Client: The target is an S24 family peptidase from Klebsiella.

Target sequence: MSADRESDKNPSRTNQDVFRVDILDLAVSAGPGIVNQEFVEILHSVEYAPAEARHMFDGRKAENIRIINVRGDSMSGTIEPGDLLFVDISVKSFDGDGIYAFLYDDTAHVKRLQKMKDKLLVISDNKSYAAWDPIEKDEMNRVFVFGKVIGSMPQTYRKHG

Starting binder: ESLIEKVRKVLRKLVKKLRKGKITKQQKEFIVEFGFLLLMSKFAKAANKGELNEEEKKLYEEMMKVLNSGRDYESQIKVIKKIMKYVGENESID

This is the structural model for those sequences.
Amino acid sequence: MSADRESDKNPSRTNQDVFRVDILDLAVSAGPGIVNQEFVEILHSVEYAPAEARHMFDGRKAENIRIINVRGDSMSGTIEPGDLLFVDISVKSFDGDGIYAFLYDDTAHVKRLQKMKDKLLVISDNKSYAAWDPIEKDEMNRVFVFGKVIGSMPQTYRKHG
Amino acid sequence: ESLIEKVRKVLRKLVKKLRKGKITKQQKEFIVEFGFLLLMSKFAKAANKGELNEEEKKLYEEMMKVLNSGRDYESQIKVIKKIMKYVGENESID
């Protein structure tokens, strides 16, 4: 149909046909002996087709999504070392139970946060790690959320030739 | 190591990242937000130990206002500039 060629020339479609997401290198604590990197590095960006983005981002804007590398194993069983984490950085504080990227005591962490009345539980899904002492109400001003983890992608490369 | 020294280290890294000539606006905004949260962490830790002087308490209060109002880029830059002046960093940031 000739209309298909005319719709392909519509410039407004071009602006909404890709989702570009930055990949960040964050030093994320897996325990007391964490990495020396104290600041974020921006590595490169990745583009996703709209259908893939709808599935992965559940209607969230690409500008609110960042991909971070996981270096520690404290969330193993859920998120493995080397996985890419998709983080919604429009979530700037605790907004319900889930997995968050946050700063605490000058260190970046990825942990499960769970509200328990007036305390915040910080849980490592790897059971070989002890849960933190709960963060009390008067210590919550030391937790600085920079995003909520909405998904993860395993990165396994196997050479076949 | 004093709060001023810790803050200077964060600010130097922030300035270095912002002066790279090939970052996008959205990358710049994220770099500023991450730097702001690192500064918040340094001030909050000192506050919990009772180690902020009166001027530092006022800066911390301004930082808390920015945090609680949604951490917009312009507000973060304004308070970061005040912190830079306080610790004697004369570098310019956008």

Consultant: Every structure and binding change discussed here is a computational prediction, not an experimental observation.

Client: The first round is F34->Y. The binder's F34, in helix 2, packs against target L26, F39, V40, L103 and F146. How does this change binding?

Consultant: It leaves predicted binding about as is. Tyrosine touches the same five residues, so the shared aromatic ring probably does the work. The starting design remains the current lead.

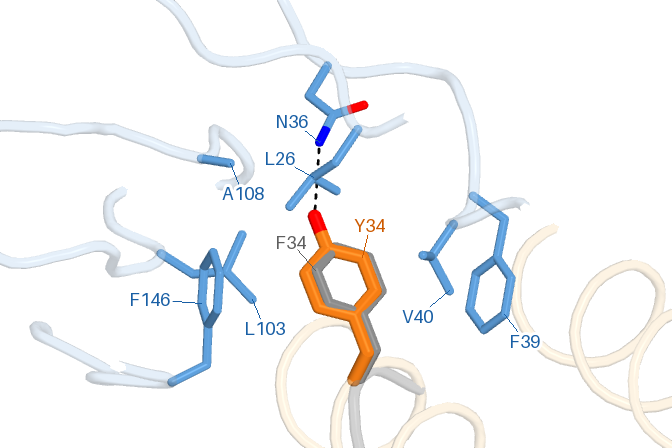
F34->Y near target L26, F39, V40, L103 and F146, with the old side chain gray, the new one orange and target residues blue. Here and below, any dashes link polar atoms that lie close in one sampled model; some don't hold up in repeat predictions, and the text doesn't count them.

Client: The binder's K13, in helix 1, lies against target F39. Could K13->Y cost some grip?

Consultant: Yes, the predicted grip loosens, so lysine stays. Tyrosine rests on target E38 instead, and binder K17 also loses F39. The bulky ring may disturb how helix 1 sits.

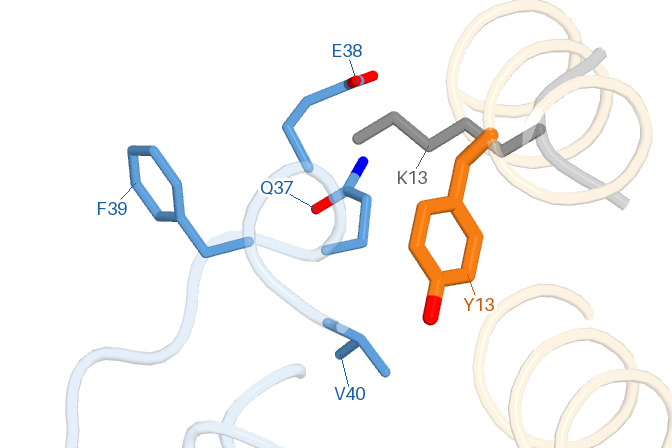
K13->Y beside target E38 and F39.

Client: Back at the binder's F34, in its hydrophobic patch, is F34->R better, worse or a tie?

Consultant: Far worse in the prediction, and it is dropped. Arginine hydrogen-bonds to the backbone of target Q37 but gives up L26, V40 and L103. One polar bond probably cannot repay the lost packing and the cost of putting a charge among oily side chains.

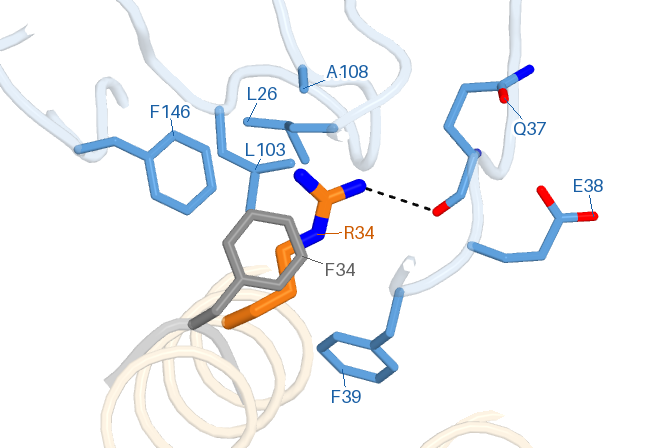
F34->R with target L26, Q37, F39, L103 and F146.

Client: The binder's F30, in helix 2, contacts target L24, V40 and I89. Does F30->D make a weaker binder?

Consultant: No, a stronger one is predicted, and it becomes the current lead. Aspartate forms a salt bridge with target R66, which binder Q26 now also touches. That pairing seems to outweigh both the lost hydrophobic contacts and the nearby negative charge of target D22.

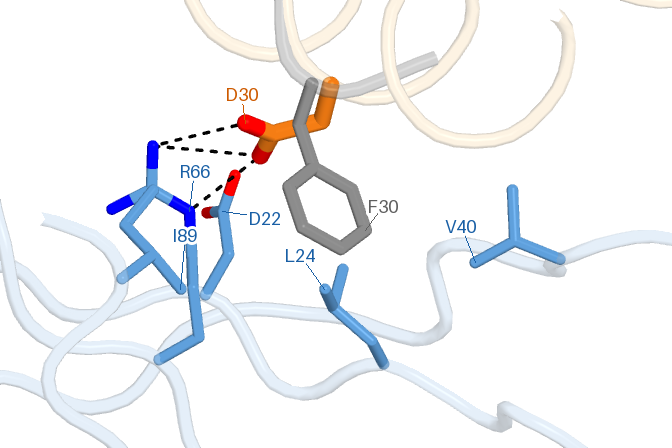
F30->D among target D22, L24, V40, R66 and I89.

Client: The binder's loop residue R71 leans on target K92, despite their like charges, and hydrogen-bonds to the backbone of K92 and V145. Does R71->Y bind more tightly or more loosely?

Consultant: More loosely, by the prediction, so arginine stays. Tyrosine still touches target K92 but makes neither hydrogen bond. Arginine's reach and hydrogen donors may be worth more than relief from the repulsion.

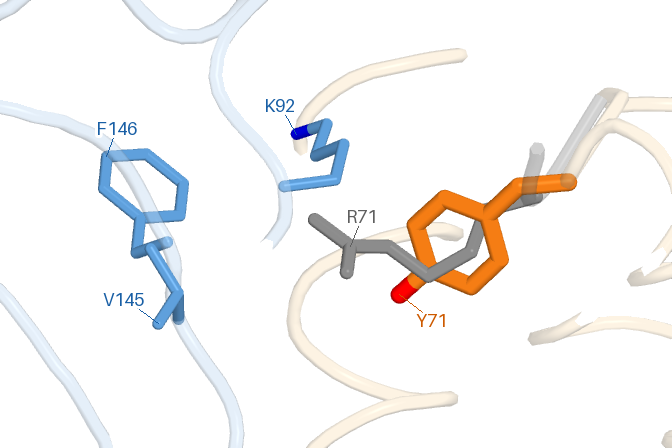
R71->Y near target K92 and V145.

Client: The binder's I31, in helix 2, meets target F39 and I42. Is I31->Y a gain, a loss or neutral?

Consultant: Neutral, as modelled, and it is not kept. Tyrosine adds contact with target V40 and a hydrogen bond to the I42 backbone. There is evidently room for a ring, but the extra contacts bring no clear benefit.

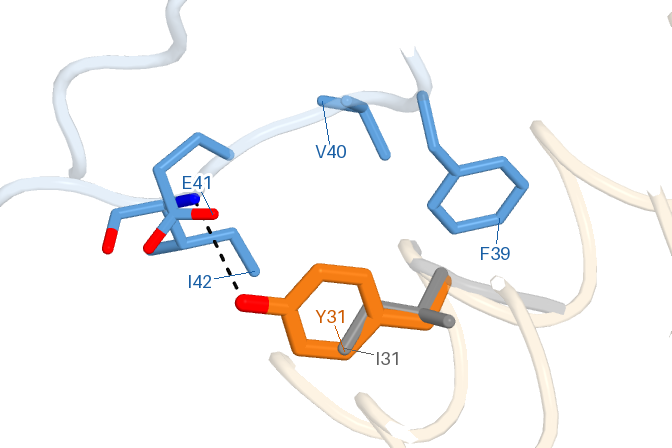
I31->Y alongside target F39, V40 and I42.

Client: Binder K13 and K17 both touch target F39, and K17 pairs with target E41. Binder M40 rests on target F144, while loop residue G70 grazes target K92. What does K13->H/K17->F/M40->F/G70->D do?

Consultant: It sharply erodes predicted binding and is discarded. The variant has no reliable placement on the target, so its contacts cannot be read. Removing the K17 salt bridge may contribute, but no single substitution can be blamed.

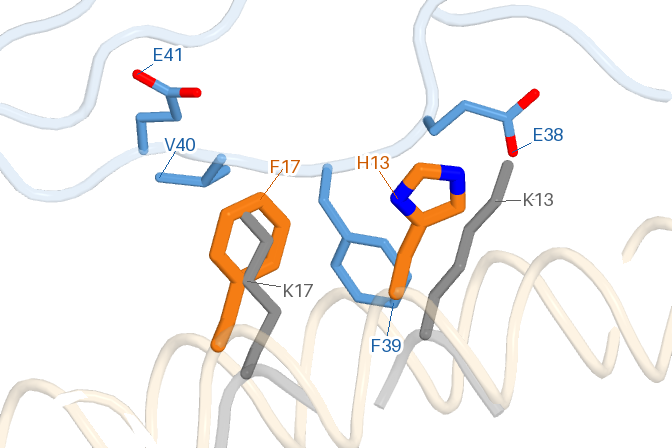
K17->F and K13->H near target E38, F39 and E41.

Client: The binder's E33, in helix 2, forms a salt bridge with target K92. Could E33->H weaken the hold?

Consultant: No, the predicted hold stays much as before, and the current lead stands. Histidine makes no lasting contact, and binder R71 loses both backbone hydrogen bonds. Neither those bonds nor the bridge looks essential, so lost bonds may not fully explain R71->Y.

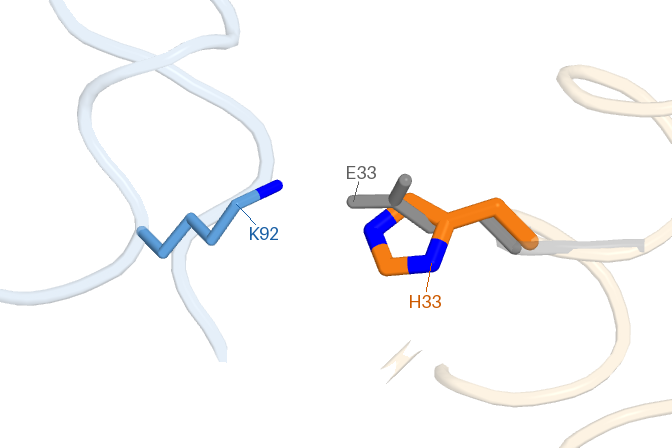
E33->H beside target K92.

Client: In the current lead, binder F34 touches target L26, F39, V40 and L103. How would you tag F34->Y now that D30 is present?

Consultant: Worse, in this prediction, so phenylalanine stays. Tyrosine keeps those partners and adds target F146, so the contacts don't explain the decline. A substitution tolerated in one background can be costly in another.

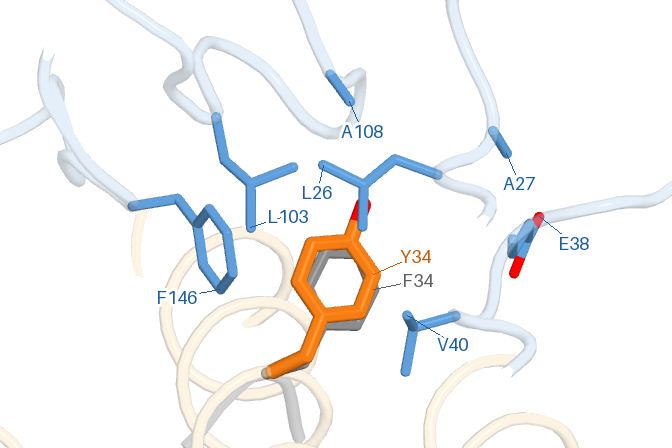
F34->Y with target L26, V40, L103 and F146.

Client: In helix 1, binder L14 and K17 cover target F39, with K17 bridging to E41. In helix 3, binder Y60 brushes target N141 and binder L67 contacts target F144. Is L14->N/K17->E/Y60->D/L67->I a weaker binder?

Consultant: Yes, it is predicted to be far weaker and is set aside. No dependable bound arrangement emerges. Glutamate could repel target E41, and asparagine is a poor partner for F39, though the effects cannot be separated.

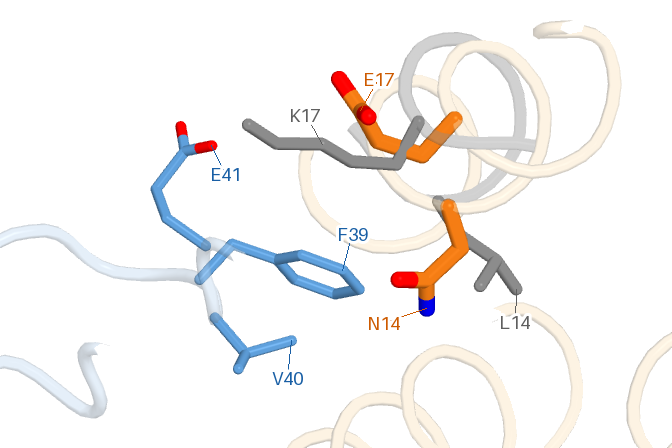
K17->E and L14->N near target F39, V40 and E41, with the variant laid onto the earlier design's pose.

Client: Along helix 2, binder D30 pairs with target R66, F34 occupies the hydrophobic patch, K42 pairs with target D106, and A44 touches target F144. Is D30->T/F34->Q/K42->R/A44->K tighter or looser?

Consultant: Much looser in the model, so the current lead holds. The binder shifts. Its T30 hydrogen-bonds to target R66, Q34 leaves target L26 and L103, and R42 no longer pairs with target D106. A new salt bridge from binder K44 to target D105 apparently cannot offset the combined disruption.

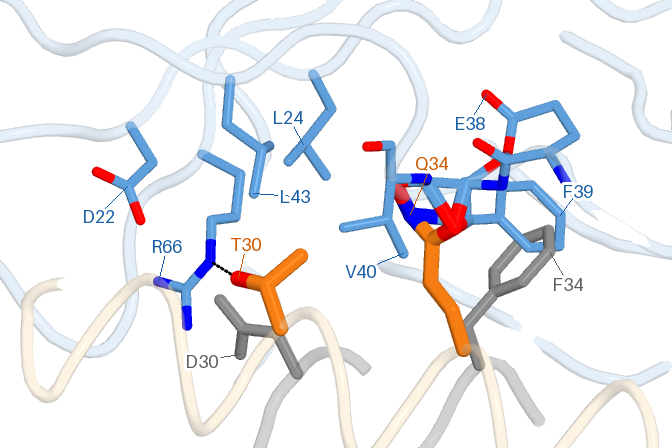
F34->Q and D30->T with target D22, L24, F39, V40 and R66.

Client: The binder's M40, in helix 2, packs against target F144. Gain, loss or neutral for M40->G?

Consultant: A predicted gain, making this the current lead. Glycine hardly reaches F144 and usually destabilizes helices, so the contacts offer no explanation. Removing bulk may let neighboring side chains settle around the target's ring.

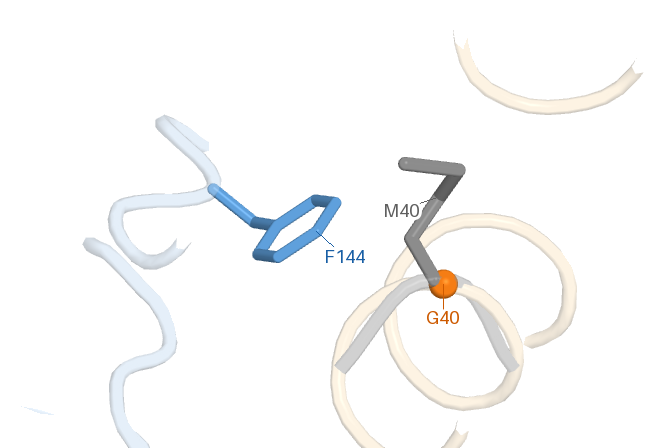
M40->G next to target F144.

Client: Binder E33 and R71 engage target K92, binder N48 touches target R142, and binder M64, in helix 3, meets target F144. What is the effect of E33->V/N48->Q/M64->W/R71->L?

Consultant: Predicted binding falls steeply, and the variant is dropped. Its position on the target is too uncertain to assign contacts. Tryptophan might crowd F144 while both charged partners of K92 disappear, but the cause is unresolved.

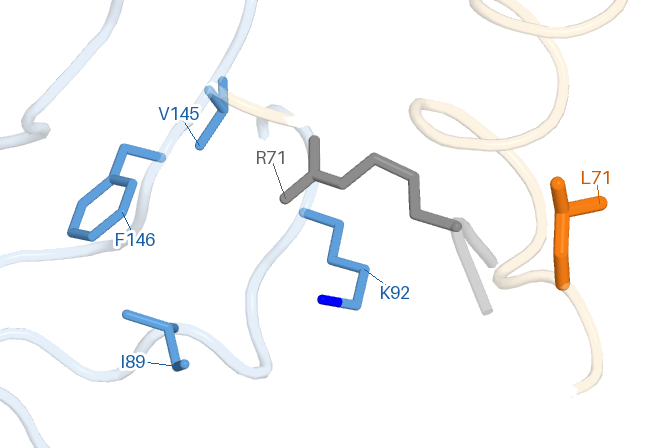
R71->L near target K92, V145 and F146, with the variant laid onto the earlier design's pose.

Client: Binder K9 has no stable target contact, I31 touches target F39 and I42, G35 skims F39, and L67 rests on target F144. Could K9->R/I31->Y/G35->A/L67->K loosen the grip?

Consultant: No, the predicted grip tightens, and all four enter the current lead. Binder R9 forms a salt bridge with target E38, Y31 adds target V40, and A35 and V10 now pack on target F39. Binder K67 keeps F144 while hydrogen-bonding to the backbone of target N141 and V143. These additions plausibly work together. Only I31->Y has been tried alone, and it tied in an earlier background.

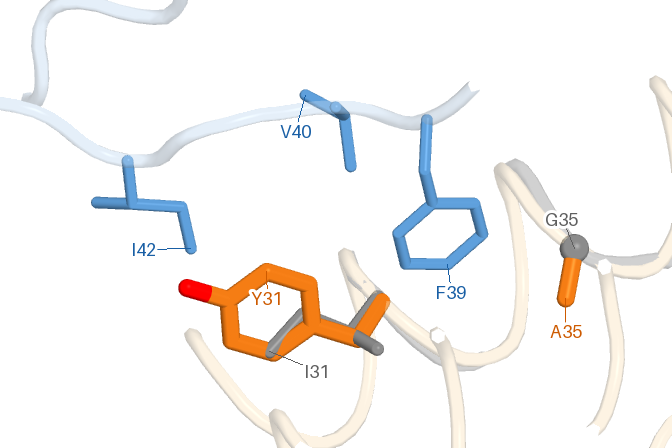
I31->Y and G35->A with target F39, V40 and I42.

Client: The binder's Q26, in helix 2, lies against target R66. Better, worse or tie for Q26->D?

Consultant: A predicted tie, so glutamine stays. Aspartate finds no steady partner, perhaps because it is too short, and binder R71 loses its backbone hydrogen bonds. Placing an acid near an arginine does not guarantee a salt bridge.

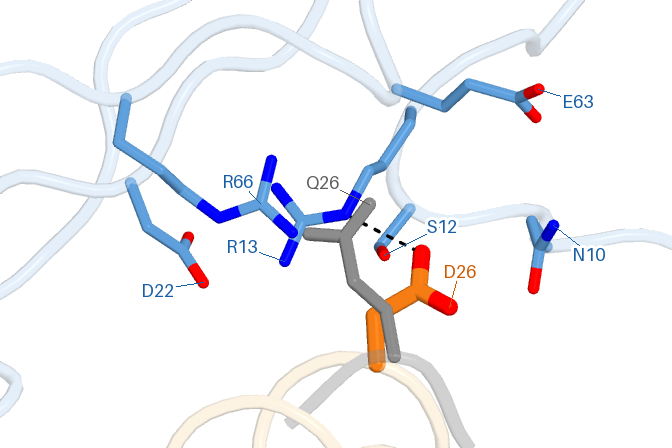
Q26->D near target D22, E63 and R66.

Client: Binder R9 pairs with target E38, and Y31 covers target F39, V40 and I42. Binder L37 contacts target L103, F144 and F146, and binder N48 touches target R142. Does R9->K/Y31->D/L37->I/N48->D weaken binding?

Consultant: Yes, it is predicted to be weaker and is not kept. Binder I37 retains the same partners and D48 gains a salt bridge with target R142. However, binder K9 loses target E38, D31 only grazes target F39, and binder F34 slips off F39. Those losses probably dominate, though none is isolated.

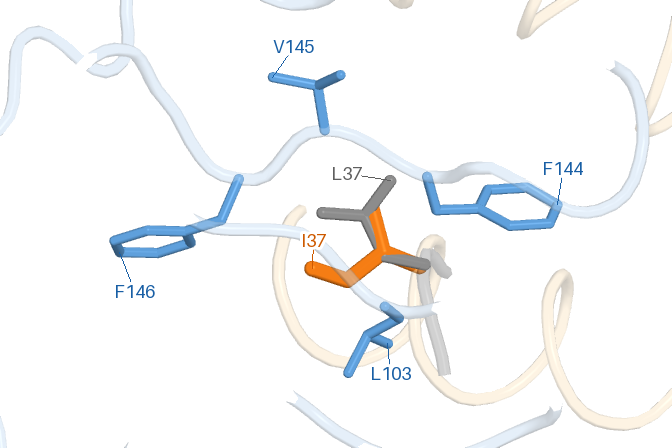
L37->I against target L103, F144 and F146.

Client: Which design comes out best overall?

Consultant: The one carrying K9->R/F30->D/I31->Y/G35->A/M40->G/L67->K. It is predicted to bind far better than the start, with a confidently modelled interface.

Final binder: ESLIEKVRRVLRKLVKKLRKGKITKQQKEDYVEFAFLLLGSKFAKAANKGELNEEEKKLYEEMMKVKNSGRDYESQIKVIKKIMKYVGENESID

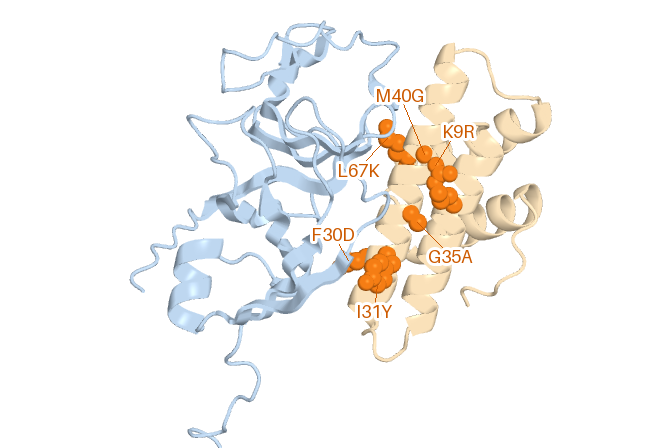
The final complex, with the target pale blue, the binder pale orange and side chains that differ from the start as orange spheres.

Client: What does this target want from a binder?

Consultant: The predictions favor nonpolar cover for two target surfaces. Around target F39, binder V10, L14, Y31, F34 and A35 supply it, with phenylalanine the safest choice tried at 34. Across target L103, F144 and F146, binder L37 is central, helped by L38 and A44, while glycine does better than methionine at binder position 40.

Around those surfaces, they favor complementary charges: binder D30 for target R66, and binder R9, K17 and K42 for target E38, E41 and D106. Long basic side chains at binder positions 67 and 71 reach the target backbone. Of these, only D30 and R71 have support from single substitutions, while binder positions 26 and 33 look more forgiving.

The predictions argue against arginine at binder position 34 and tyrosine at 13 or 71. More tentatively, they discourage removing K17 or placing short polar residues against target F39, since those changes appear only in combinations.